Worked mutants of an antibody against an R3H domain-containing protein

The target is an R3H domain-containing protein from Granulicella sp. WH15, and the binder is an antibody Fv with a heavy and a light chain.

Target sequence: MSKLNNLSNRVVCFLNRVIRQSGLGLEFQVEIERRCDCGCGEDGLLVVFEGPDTDLLLANRSELLTALEHVTAAMLRLPASRRRVLSFDVGSLRAEREQRLYCEAAVAMNLVESTGRMYSFAPMVRRDRHILIHQLEDHGLHAESVGVGWHRHVVVYPSTGLAYGGVGSSPPAESSSGLSSGTSPSLGLT

Starting binder, numbered sequentially along each chain: VH: EVQLVESGPSLVKPSQTLSLTCSVTGDSVTSHLWNWIRKFPGNKLEFMGYIDKHGHIHYKPSLKSRISITRDTSKNQYFLQLNSVTAEDTATYYCARSALYEDDDTFAMDYWGQGTSVTVSS VL: DIQMTQTTSSLSASLGDGITISCRASQDIDSYLNWYQQKPDGTVKLLIYYADSLHSGVPSRFSGSGSGTDYSLTISNLEQEDIATYFCQQAYDPSMTFGGGTKLEIK

Co-folded model of the target and the binder:
């Protein structure tokens, strides 16, 4: 809304000043990040950096990128509950992450199809889980977030049984046997 | 309006199994994450375990050899079984619903039952 | 398991006063902290989730703050209905640990 546009303008002004004064070879784009389809959540801002000096942002486990995000959030006076309104990323890191997630999804789909068993991904942040779920569902597999807190991860299930024409229950999930863990064993089928 | 009601025995003998039922109205047991919590004499709360909307279960590790959480979607109920009870299991037992607050990627227990008092003694 | 400590087990205050209840985690819980109110009749209600987000229907005189390991619940303009025991609870990992509780009495 107009509040988010005002935040975006303030972010742009601040970062342009920082980049100009530092002399860093950086540029950035501000994107609207959709957070919730129900209308109960708030959209956020994603800042994606590009340029020859992005290696400086990523050095020492992204120390400078993280510090810049924190300082910018403080300049905007965002409370702790609203700090996720603003996120910083680097174009090369974003591309590498998306490629890694795509490869992980492909491996998981192959394992699920070959073994007929579900696959559990390692814990990951909400954004990455949504990317994975979207990719898996685009290929016709059911996937969902499981676990709580920092243990939240994606689980992907095999297709609803056999080839076209089968009438059966979909996901094996559920019932009294319950799923006990956040990780699925890797099955070495020959 | 969501309501949760615990039911079961108020007295259980040592070494027996404690079985409790949570009856849910105003919501489906397949729509949220459902917890069991107990409150000991001395007012200490202990989370025991949950069953989520997909049927995935988590137990507190110290209890996992004795605890079972199940649900019955046709009756809109979920259950606690605690095997081999001792006097240390004397507590008030609560069922509670957790909602997912998606913007913060966190769960919080937004509806609780009134609690049922269970005493374990000979 | 992550330990949650509420060092003050009991507080006494007058109507209209403000109070602050503290909660400390044994490790950084990244604002994954909830506050609950248990009335004398046994009724439990969620007050605050994610350190400082007010649950729907909770009066604005309740507020949460904190980060890392240290968190607080503040109640301003105390009313008779605020007589209760207040529990913090971490939602950072599956142990879902509660604090020991802080009992509030008016007087």
């Amino acid at each position: 809304m107009s509040k988010l546009n005002n935040l975006s303008n303030r972010v742009v002004c601040f970062l342009n000043r920082v980049i100009r004064q530092s002399g860093l070879g950086l540029e950035f784009q501000v994107e609207i990040e959709r957070r919730c389809d129900c209308g109960c959540g708030e959209d956020g801002l994603l800042v994606v950096f590009e340029g020859p000096d992005t290696d400086l942002l990523l050095a020492n486990r992204s120390e400078l990128l993280t510090a810049l995000e924190h300082v910018t959030a403080a300049m905007l006076r965002l409370p702790a509950s609203r700090r996720r309104v603003l996120s910083f990323d680097v174009g090369s890191l974003r591309a590498e992450r998306e490629q890694r997630l795509y490869c992980e999804a492909a491996v998981a789909m192959n394992l699920v199809e070959s073994t007929g068993r579900m696959y559990s991904f390692a814990p990951m942040v909400r954004r990455d889980r949504h990317i994975l779920i979207h990719q898996l569902e685009d290929h016709g597999l059911h996937a969902e977030s499981v676990g709580v807190g920092w243990h939240r991860h994606v689980v992907v299930y095999p297709s609803t049984g056999l080839a076209y024409g089968g009438v059966g229950s979909s996901p094996p999930a559920e019932s009294s046997s319950g799923l006990s863990s956040g990780t699925s064993p890797s099955l070495g089928l020959t | 309006e969501v309501q949760l009601v615990e039911s079961g025995p108020s007295l259980v003998k040592p070494s027996q199994t404690l079985s409790l039922t949570c009856s849910v109205t105003g919501d489906s047991v397949t729509s949220h994450l459902w917890n069991w919590i107990r409150k000991f004499p001395g007012n200490k709360l202990e989370f025991m375990g949950y069953i989520d909307k997909h049927g995935h279960i988590h137990y507190k590790p110290s209890l996992k050899s004795r605890i079972s959480i199940t649900r019955d979607t046709s009756k809109n109920q979920y259950f606690l079984q605690l095997n081999s009870v001792t006097a240390e299991d004397t507590a008030t037992y609560y069922c509670a619903r957790s909602a997912l607050y998606e913007d913060d990627d966190t769960f919080a227990m937004d509806y609780w039952g009134q609690g049922t008092s269970v005493t374990v003694s000979s | 398991d992550i330990q949650m400590t509420q060092t003050t087990s009991s507080l006494s205050a007058s109507l209209g006063d403000g109070i602050t209840i503290s909660c400390r985690a044994s490790q950084d819980i990244d604002s994954y902290l909830n506050w609950y109110q248990q009335k004398p009749d046994g009724t439990v209600k969620l007050l605050i989730y994610y350190a400082d987000s007010l649950h729907s229907g909770v009066p604005s005189r309740f507020s949460g703050s904190g980060s890392g390991t240290d968190y607080s619940l503040t109640i301003s303009n105390l009313e008779q209905e605020d007589i209760a025991t207040y529990f913090c609870q971490q939602a950072y990992d599956p142990s879902m640990t509660f604090g020991g509780g802080t009992k509030l009495e008016i007087k």

Every structure and every verdict on binding below is computed, not measured in a laboratory.

1. Is predicted binding gained or reduced with light Y92L + heavy D52V? Reduced, and by a wide margin, so the starting design remains the running best. There, light Tyr92 in CDR-L3 pairs backbone to backbone with the target's Trp150 and lays its ring on it, while heavy Asp52 in CDR-H2 only grazes the target's Val146. The mutant yields no trustworthy placement on the target, so there are no new contacts to compare, and the loss cannot be assigned to either edit.

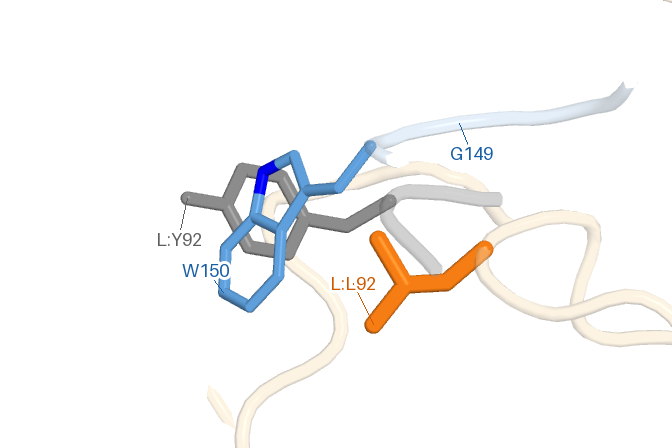
Light Y92L in close-up, old side chain gray and new one orange, with the target's Gly149 and Trp150 in blue. These views use one predicted model apiece and draw its polar contacts as dashes; only those that persist from model to model count as bonds in the text.

2. How does light D52L + light Y92G change predicted affinity for the target? It probably raises it, and both edits enter the running best. Asp52 in CDR-L2 hydrogen-bonds to the target's Ser81; Leu52 rests on Ala80 instead. Gly92 gives up the tyrosine ring but keeps the backbone pairing with Trp150. The pose shifts, and light Ile2, Ile29 and Tyr32 now pack against Trp150, perhaps because the small glycine leaves them room. The two edits are not separated. Since Gly92 also lacks the ring, losing it cannot by itself explain the first mutant's fall.

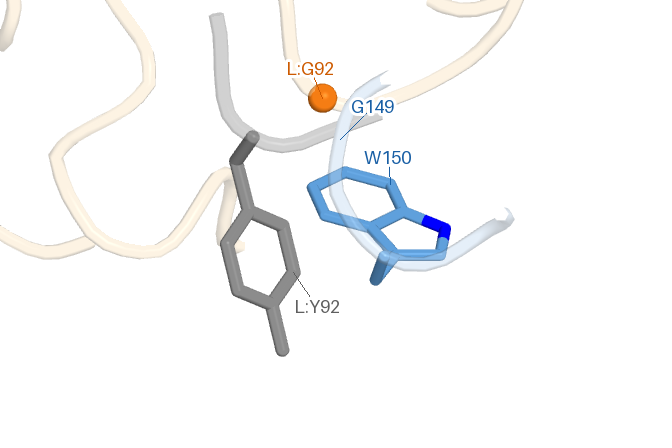
Light Y92G in close-up, with the target's Gly149 and Trp150.

3. What does heavy I57Y do to predicted binding? Nothing notable; binding holds about steady, and the edit is not kept. Ile57, in CDR-H2, has no lasting contact with the target in the running best. Tyr57 packs on the target's Gly168 after a shift in pose. A glycine has no side chain to offer the ring, which may be why the new contact brings so little.

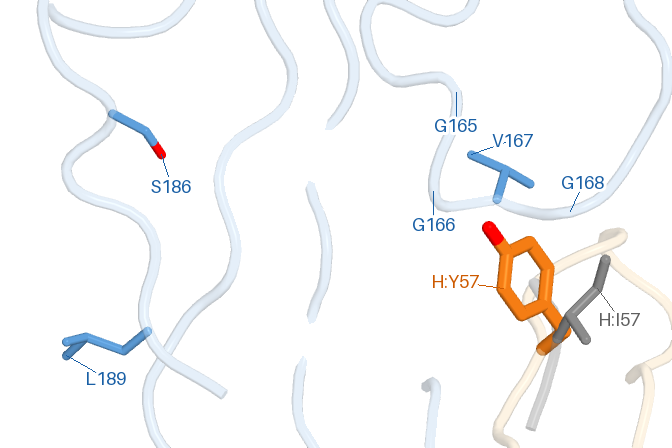
Heavy I57Y in close-up, with the target's Gly165, Gly166, Val167, Gly168, Ser186 and Leu189.

4. Rate light D28N for predicted binding: helps, hurts, or neutral? Neutral, so Asp28 stays. This CDR-L1 residue only brushes the target's Trp150, and Asn28 does the same. The edit removes a negative charge, but one with no charged partner here, which probably explains the small effect. The pose moves a little, and the backbone of heavy Asp103 picks up a hydrogen bond to the target's Arg84, without a clear benefit.

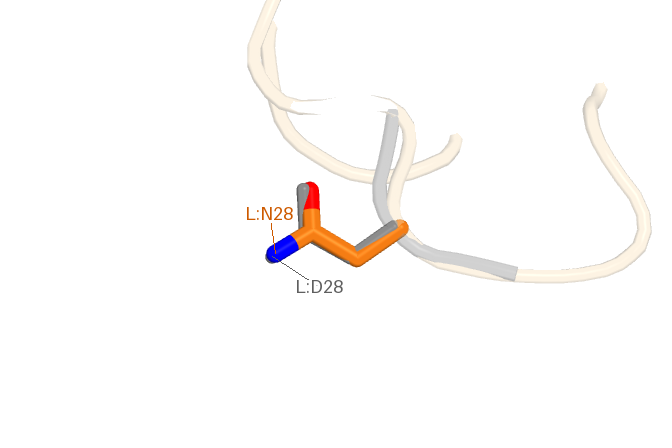
Light D28N in close-up, with the old binder laid onto the new pose and no target residue close enough to be drawn.

5. True or false: heavy D104S would cost the binder some of its predicted binding to the target. False; it is predicted to gain binding, and Ser104 joins the running best. Asp104, in CDR-H3, forms a salt bridge with the target's Arg84, which Ser104 hardly reaches. In exchange, the backbone of neighboring heavy Asp103 hydrogen-bonds to Arg84, and Asp103 no longer sits close to the target's Glu42, a like charge. Heavy Leu100 loses its packing on Arg152. Easing the repulsion between acids may be worth more than the lost salt bridge.

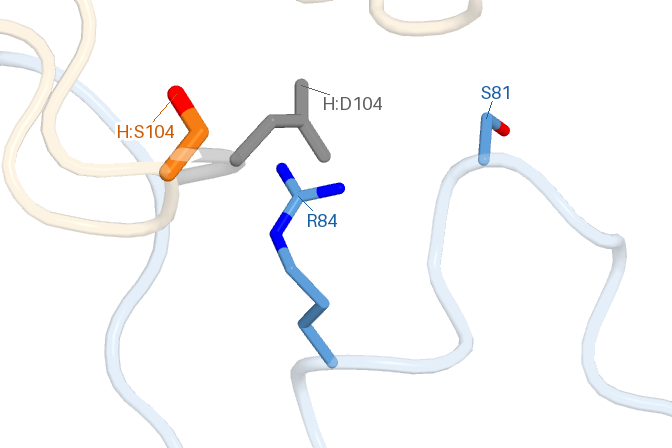
Heavy D104S in close-up, with the target's Ser81 and Arg84.

6. Is predicted binding gained or reduced with light Y32F + light G92Y? Neither; it is about unchanged, and neither edit is kept. Tyr32, in CDR-L1, packs on the target's Gly149 and Trp150, whereas Phe32 keeps only Gly149. Tyr92 holds the backbone pairing with Trp150 and puts its ring back on that residue, but light Ile2 and Ile29 lose their places there. Heavy Asp103 also packs on Glu42. One set of contacts with Trp150 seems to have replaced another of similar worth.

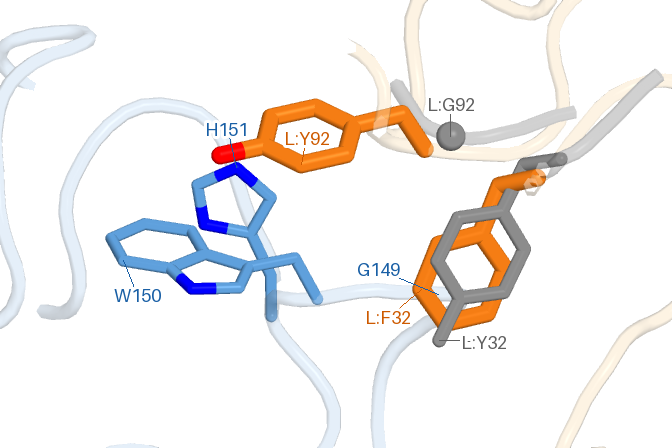
Light Y32F and G92Y in close-up, with the target's Gly149, Trp150 and His151.

7. How does heavy D103E + light G92P change predicted affinity for the target? It probably lowers it, and severely, so the running best stands. Asp103 packs on the target's Gly41 while its backbone hydrogen-bonds to Arg84. Glu103 only skims Gly41, Glu42 and Arg84. Pro92 keeps the backbone pairing with Trp150 and packs on it, but light Ile29 and Tyr32 lose their contacts there. Glutamate carries the same charge as aspartate, so its extra length is a likelier problem, though the proline could share the blame.

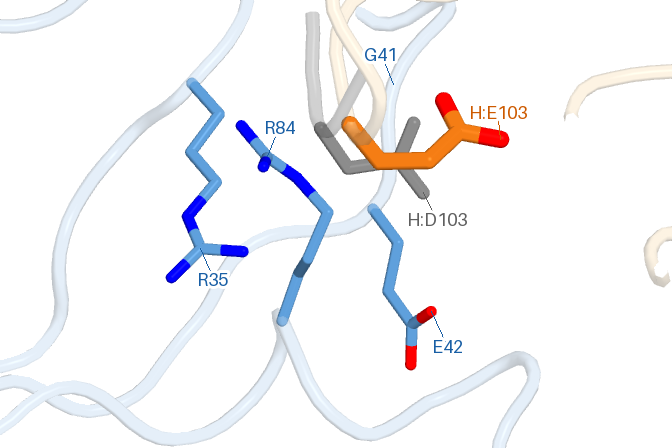
Heavy D103E in close-up, with the target's Arg35, Gly41, Glu42 and Arg84.

8. What does heavy L100I do to predicted binding? It leaves it about level, and Leu100 stays. In the running best this CDR-H3 residue has only marginal contact with the target's Cys40 and Arg152, and Ile100 has the same. The two side chains are equally greasy and alike in size, so a small effect is unsurprising.

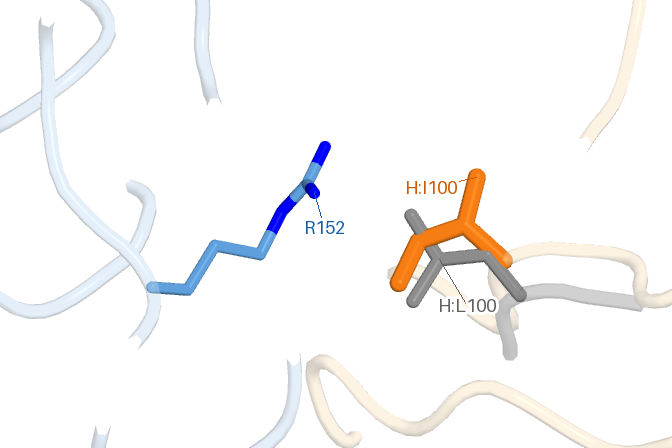
Heavy L100I in close-up, with the target's Arg152.

9. Rate heavy D105S for predicted binding: helps, hurts, or neutral? Hurts, and badly; Asp105 is retained. This CDR-H3 aspartate forms salt bridges with the target's Arg129 and Arg152. Ser105 has no charge to offer them and makes only faint contact with Arg126 and Arg129. The pose shifts too, and heavy Asp103 comes off Gly41. With just one edit made, the fall belongs to it, and the missing negative charge is the probable reason.

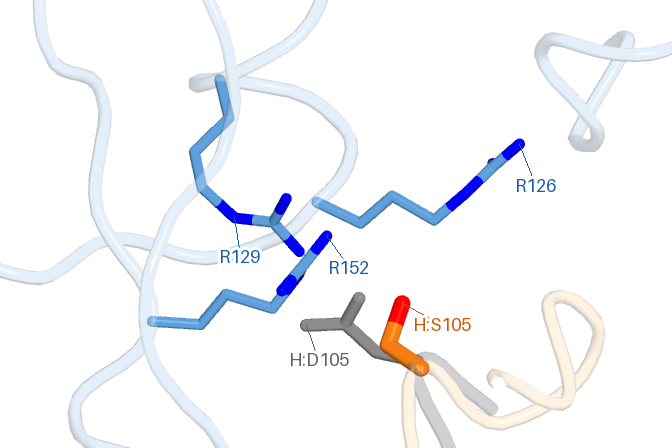
Heavy D105S in close-up, with the target's Arg126, Arg129 and Arg152.

10. True or false: heavy E102H + heavy S104L would cost the binder some of its predicted binding to the target. True, a loss is predicted, and neither edit is kept. Glu102, in CDR-H3, packs on the target's Arg35 and Cys36 and forms a salt bridge with Arg126; His102 keeps only Cys36. Leu104 packs on Arg84, which Ser104 hardly meets. Meanwhile heavy Asp103 loses both Gly41 and its backbone bond to Arg84. The lost salt bridge may contribute, but the edits are not separated.

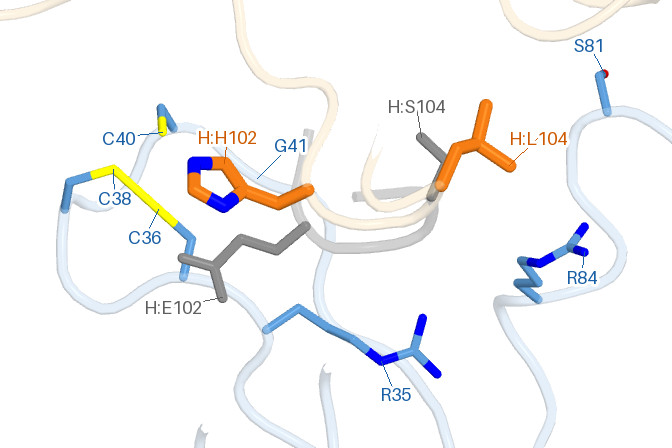
Heavy E102H and S104L in close-up, with the target's Arg35, Cys36, Cys38, Cys40, Gly41, Ser81 and Arg84.

11. Is predicted binding gained or reduced with heavy F107Y + light Y49N? Reduced, so both original residues stay. Phe107, in CDR-H3, packs on the target's Val148 and Arg152. Tyr107 still packs on Val148 and hydrogen-bonds to Arg152, while heavy Leu100 gains packing on Arg152. Light residue 49, in the framework, has no lasting target contact before or after. The contacts look no poorer, so they do not explain the loss.

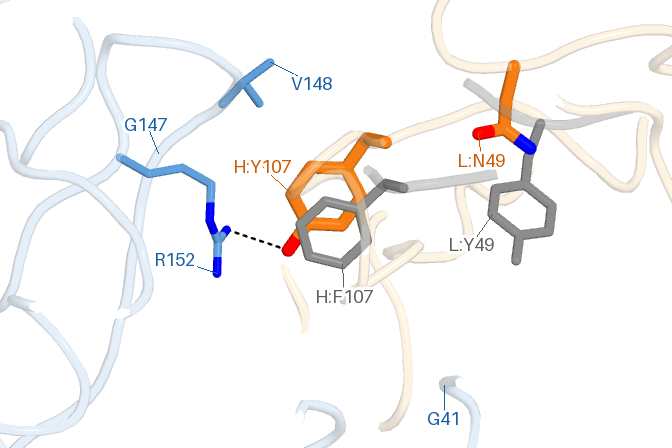
Heavy F107Y and light Y49N in close-up, with the target's Gly41, Gly147, Val148 and Arg152.

12. How does heavy L100Y + light Y50Q change predicted affinity for the target? It probably leaves it about unchanged, and neither edit is adopted. Tyr100 hydrogen-bonds to the target's Arg129 and packs on Arg152, far more than Leu100 manages, but heavy Asp105 loses its salt bridge with Arg152. In CDR-L2, Gln50 packs on Arg84 as Tyr50 does, and heavy Ser104 joins it there. Tyrosine's gains and the lost salt bridge may roughly cancel.

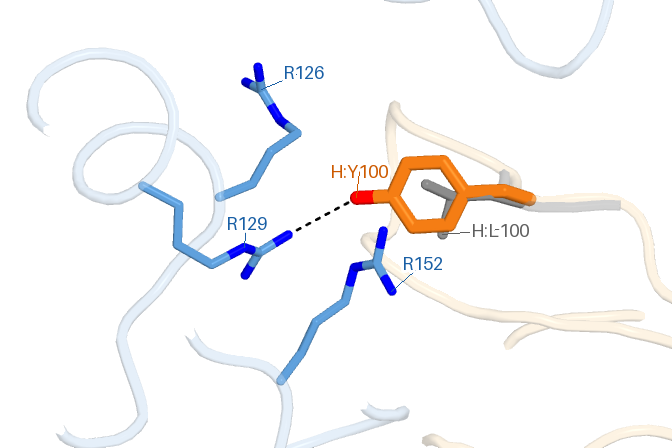
Heavy L100Y in close-up, with the target's Arg126, Arg129 and Arg152.

13. What does heavy D103V + heavy S104W do to predicted binding? It weakens it, and the running best is unchanged. Val103 gives up Gly41 and the backbone bond to Arg84, and packs on the target's Arg35 and Glu42 instead. Trp104 spreads over Ser81, Arg82 and Arg84, where Ser104 has little contact. More surface is touched, yet a greasy valine beside two charged residues is probably a poor match. The pair is not separated.

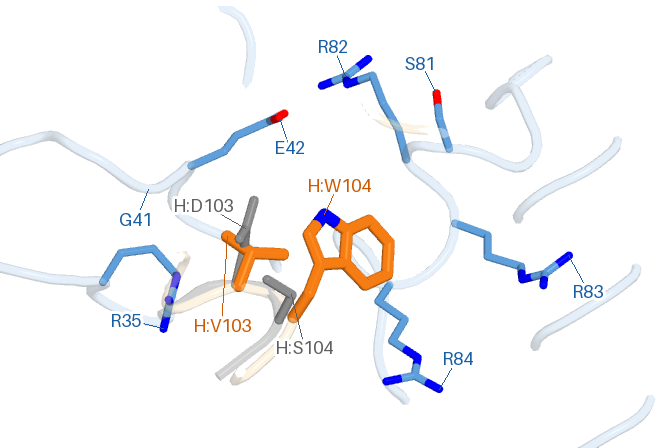
Heavy D103V and S104W in close-up, with the target's Arg35, Gly41, Glu42, Ser81, Arg82, Arg83 and Arg84.

14. Rate heavy I57Y + heavy E102G for predicted binding: helps, hurts, or neutral? Helps, and both edits enter the running best. Glu102 loses its salt bridge with the target's Arg126 and its packing on Arg35 and Cys36, but Gly102 pairs backbone to backbone with Arg35. The pose shifts: heavy His32 and Ala99 pack on Cys38, and Leu100 pairs through its backbone with Gly39. Perhaps the small glycine lets the loop settle closer. Tyr57 has no lasting contact, and I57Y alone was neutral earlier, so E102G is the likelier source, though it is never tested alone.

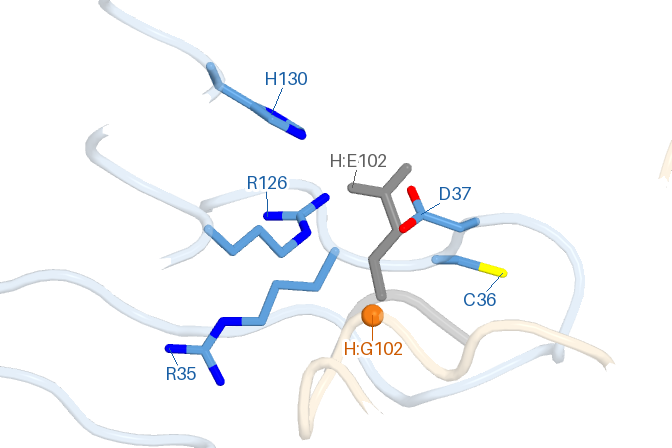
Heavy E102G in close-up, with the target's Arg35, Cys36, Asp37, Arg126 and His130.

15. True or false: light Y50Q would cost the binder some of its predicted binding to the target. True, and the predicted loss is large, so Tyr50 stays. Tyr50 packs on the target's Arg84, which Gln50 barely meets. The pose shifts, and heavy Asp103 leaves Gly41 for Arg84 and a salt bridge with Arg35, while Leu100 and Tyr101 lose their contacts with Gly39. The broad aromatic ring probably covers the arginine better. Yet beside L100Y, in an earlier background, Gln50 kept its packing and cost nothing clear, so the penalty depends on its surroundings.

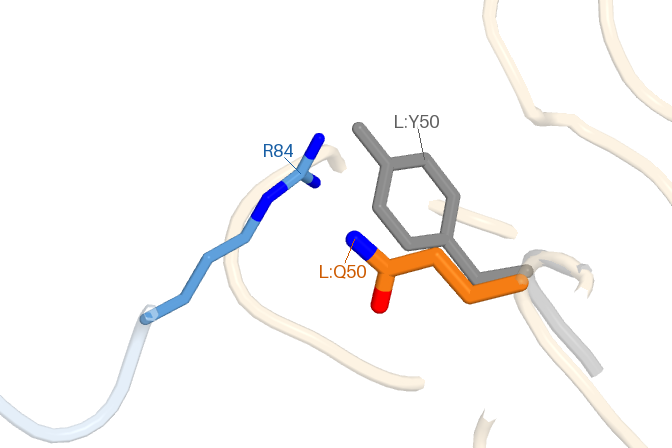
Light Y50Q in close-up, with the target's Arg84.

The overall best is therefore the design carrying light D52L and Y92G with heavy I57Y, E102G and D104S, predicted to bind far better than the start.

Final binder: VH: EVQLVESGPSLVKPSQTLSLTCSVTGDSVTSHLWNWIRKFPGNKLEFMGYIDKHGHYHYKPSLKSRISITRDTSKNQYFLQLNSVTAEDTATYYCARSALYGDSDTFAMDYWGQGTSVTVSS VL: DIQMTQTTSSLSASLGDGITISCRASQDIDSYLNWYQQKPDGTVKLLIYYALSLHSGVPSRFSGSGSGTDYSLTISNLEQEDIATYFCQQAGDPSMTFGGGTKLEIK

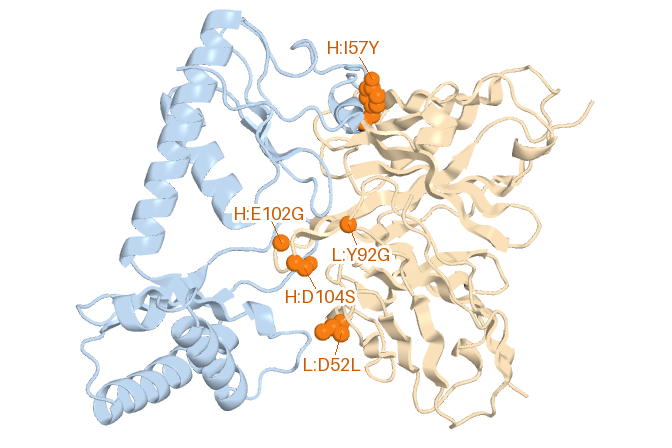
The whole final complex, target pale blue and binder pale orange, with the side chains that differ from the start as orange spheres.

What does this target want from a binder? The predictions favor an acid at heavy 105, facing Arg129 and Arg152; serine there is the clearest single loss. They do not favor acids everywhere in the loop: serine beats aspartate at heavy 104, near Arg84, and larger greasy residues there appear only in weaker mutants. At heavy 103, aspartate is the safe choice, since glutamate and valine both accompany losses, though never alone. At heavy 102, glycine comes with a gain and histidine with a loss, each alongside another edit.

Around Val148, phenylalanine at heavy 107 is worth keeping, with the doubt that its tyrosine variant was paired. Light 50 favors an aromatic ring over Arg84, at least in the final design. Trp150 wants greasy and aromatic neighbors, which light Ile2, Ile29 and Tyr32 supply when light 92 is a glycine that pairs through its backbone; tyrosine at 92 can serve about as well, while leucine and proline appear only in steep losses. Leucine at light 52 suits Ala80 and Ser81, though it arrived together with Y92G. Heavy 57 and 100 and light 28 tolerate the changes tried. Above all, avoid stripping the charge that meets the arginines, and do not assume that more contact means better predicted binding.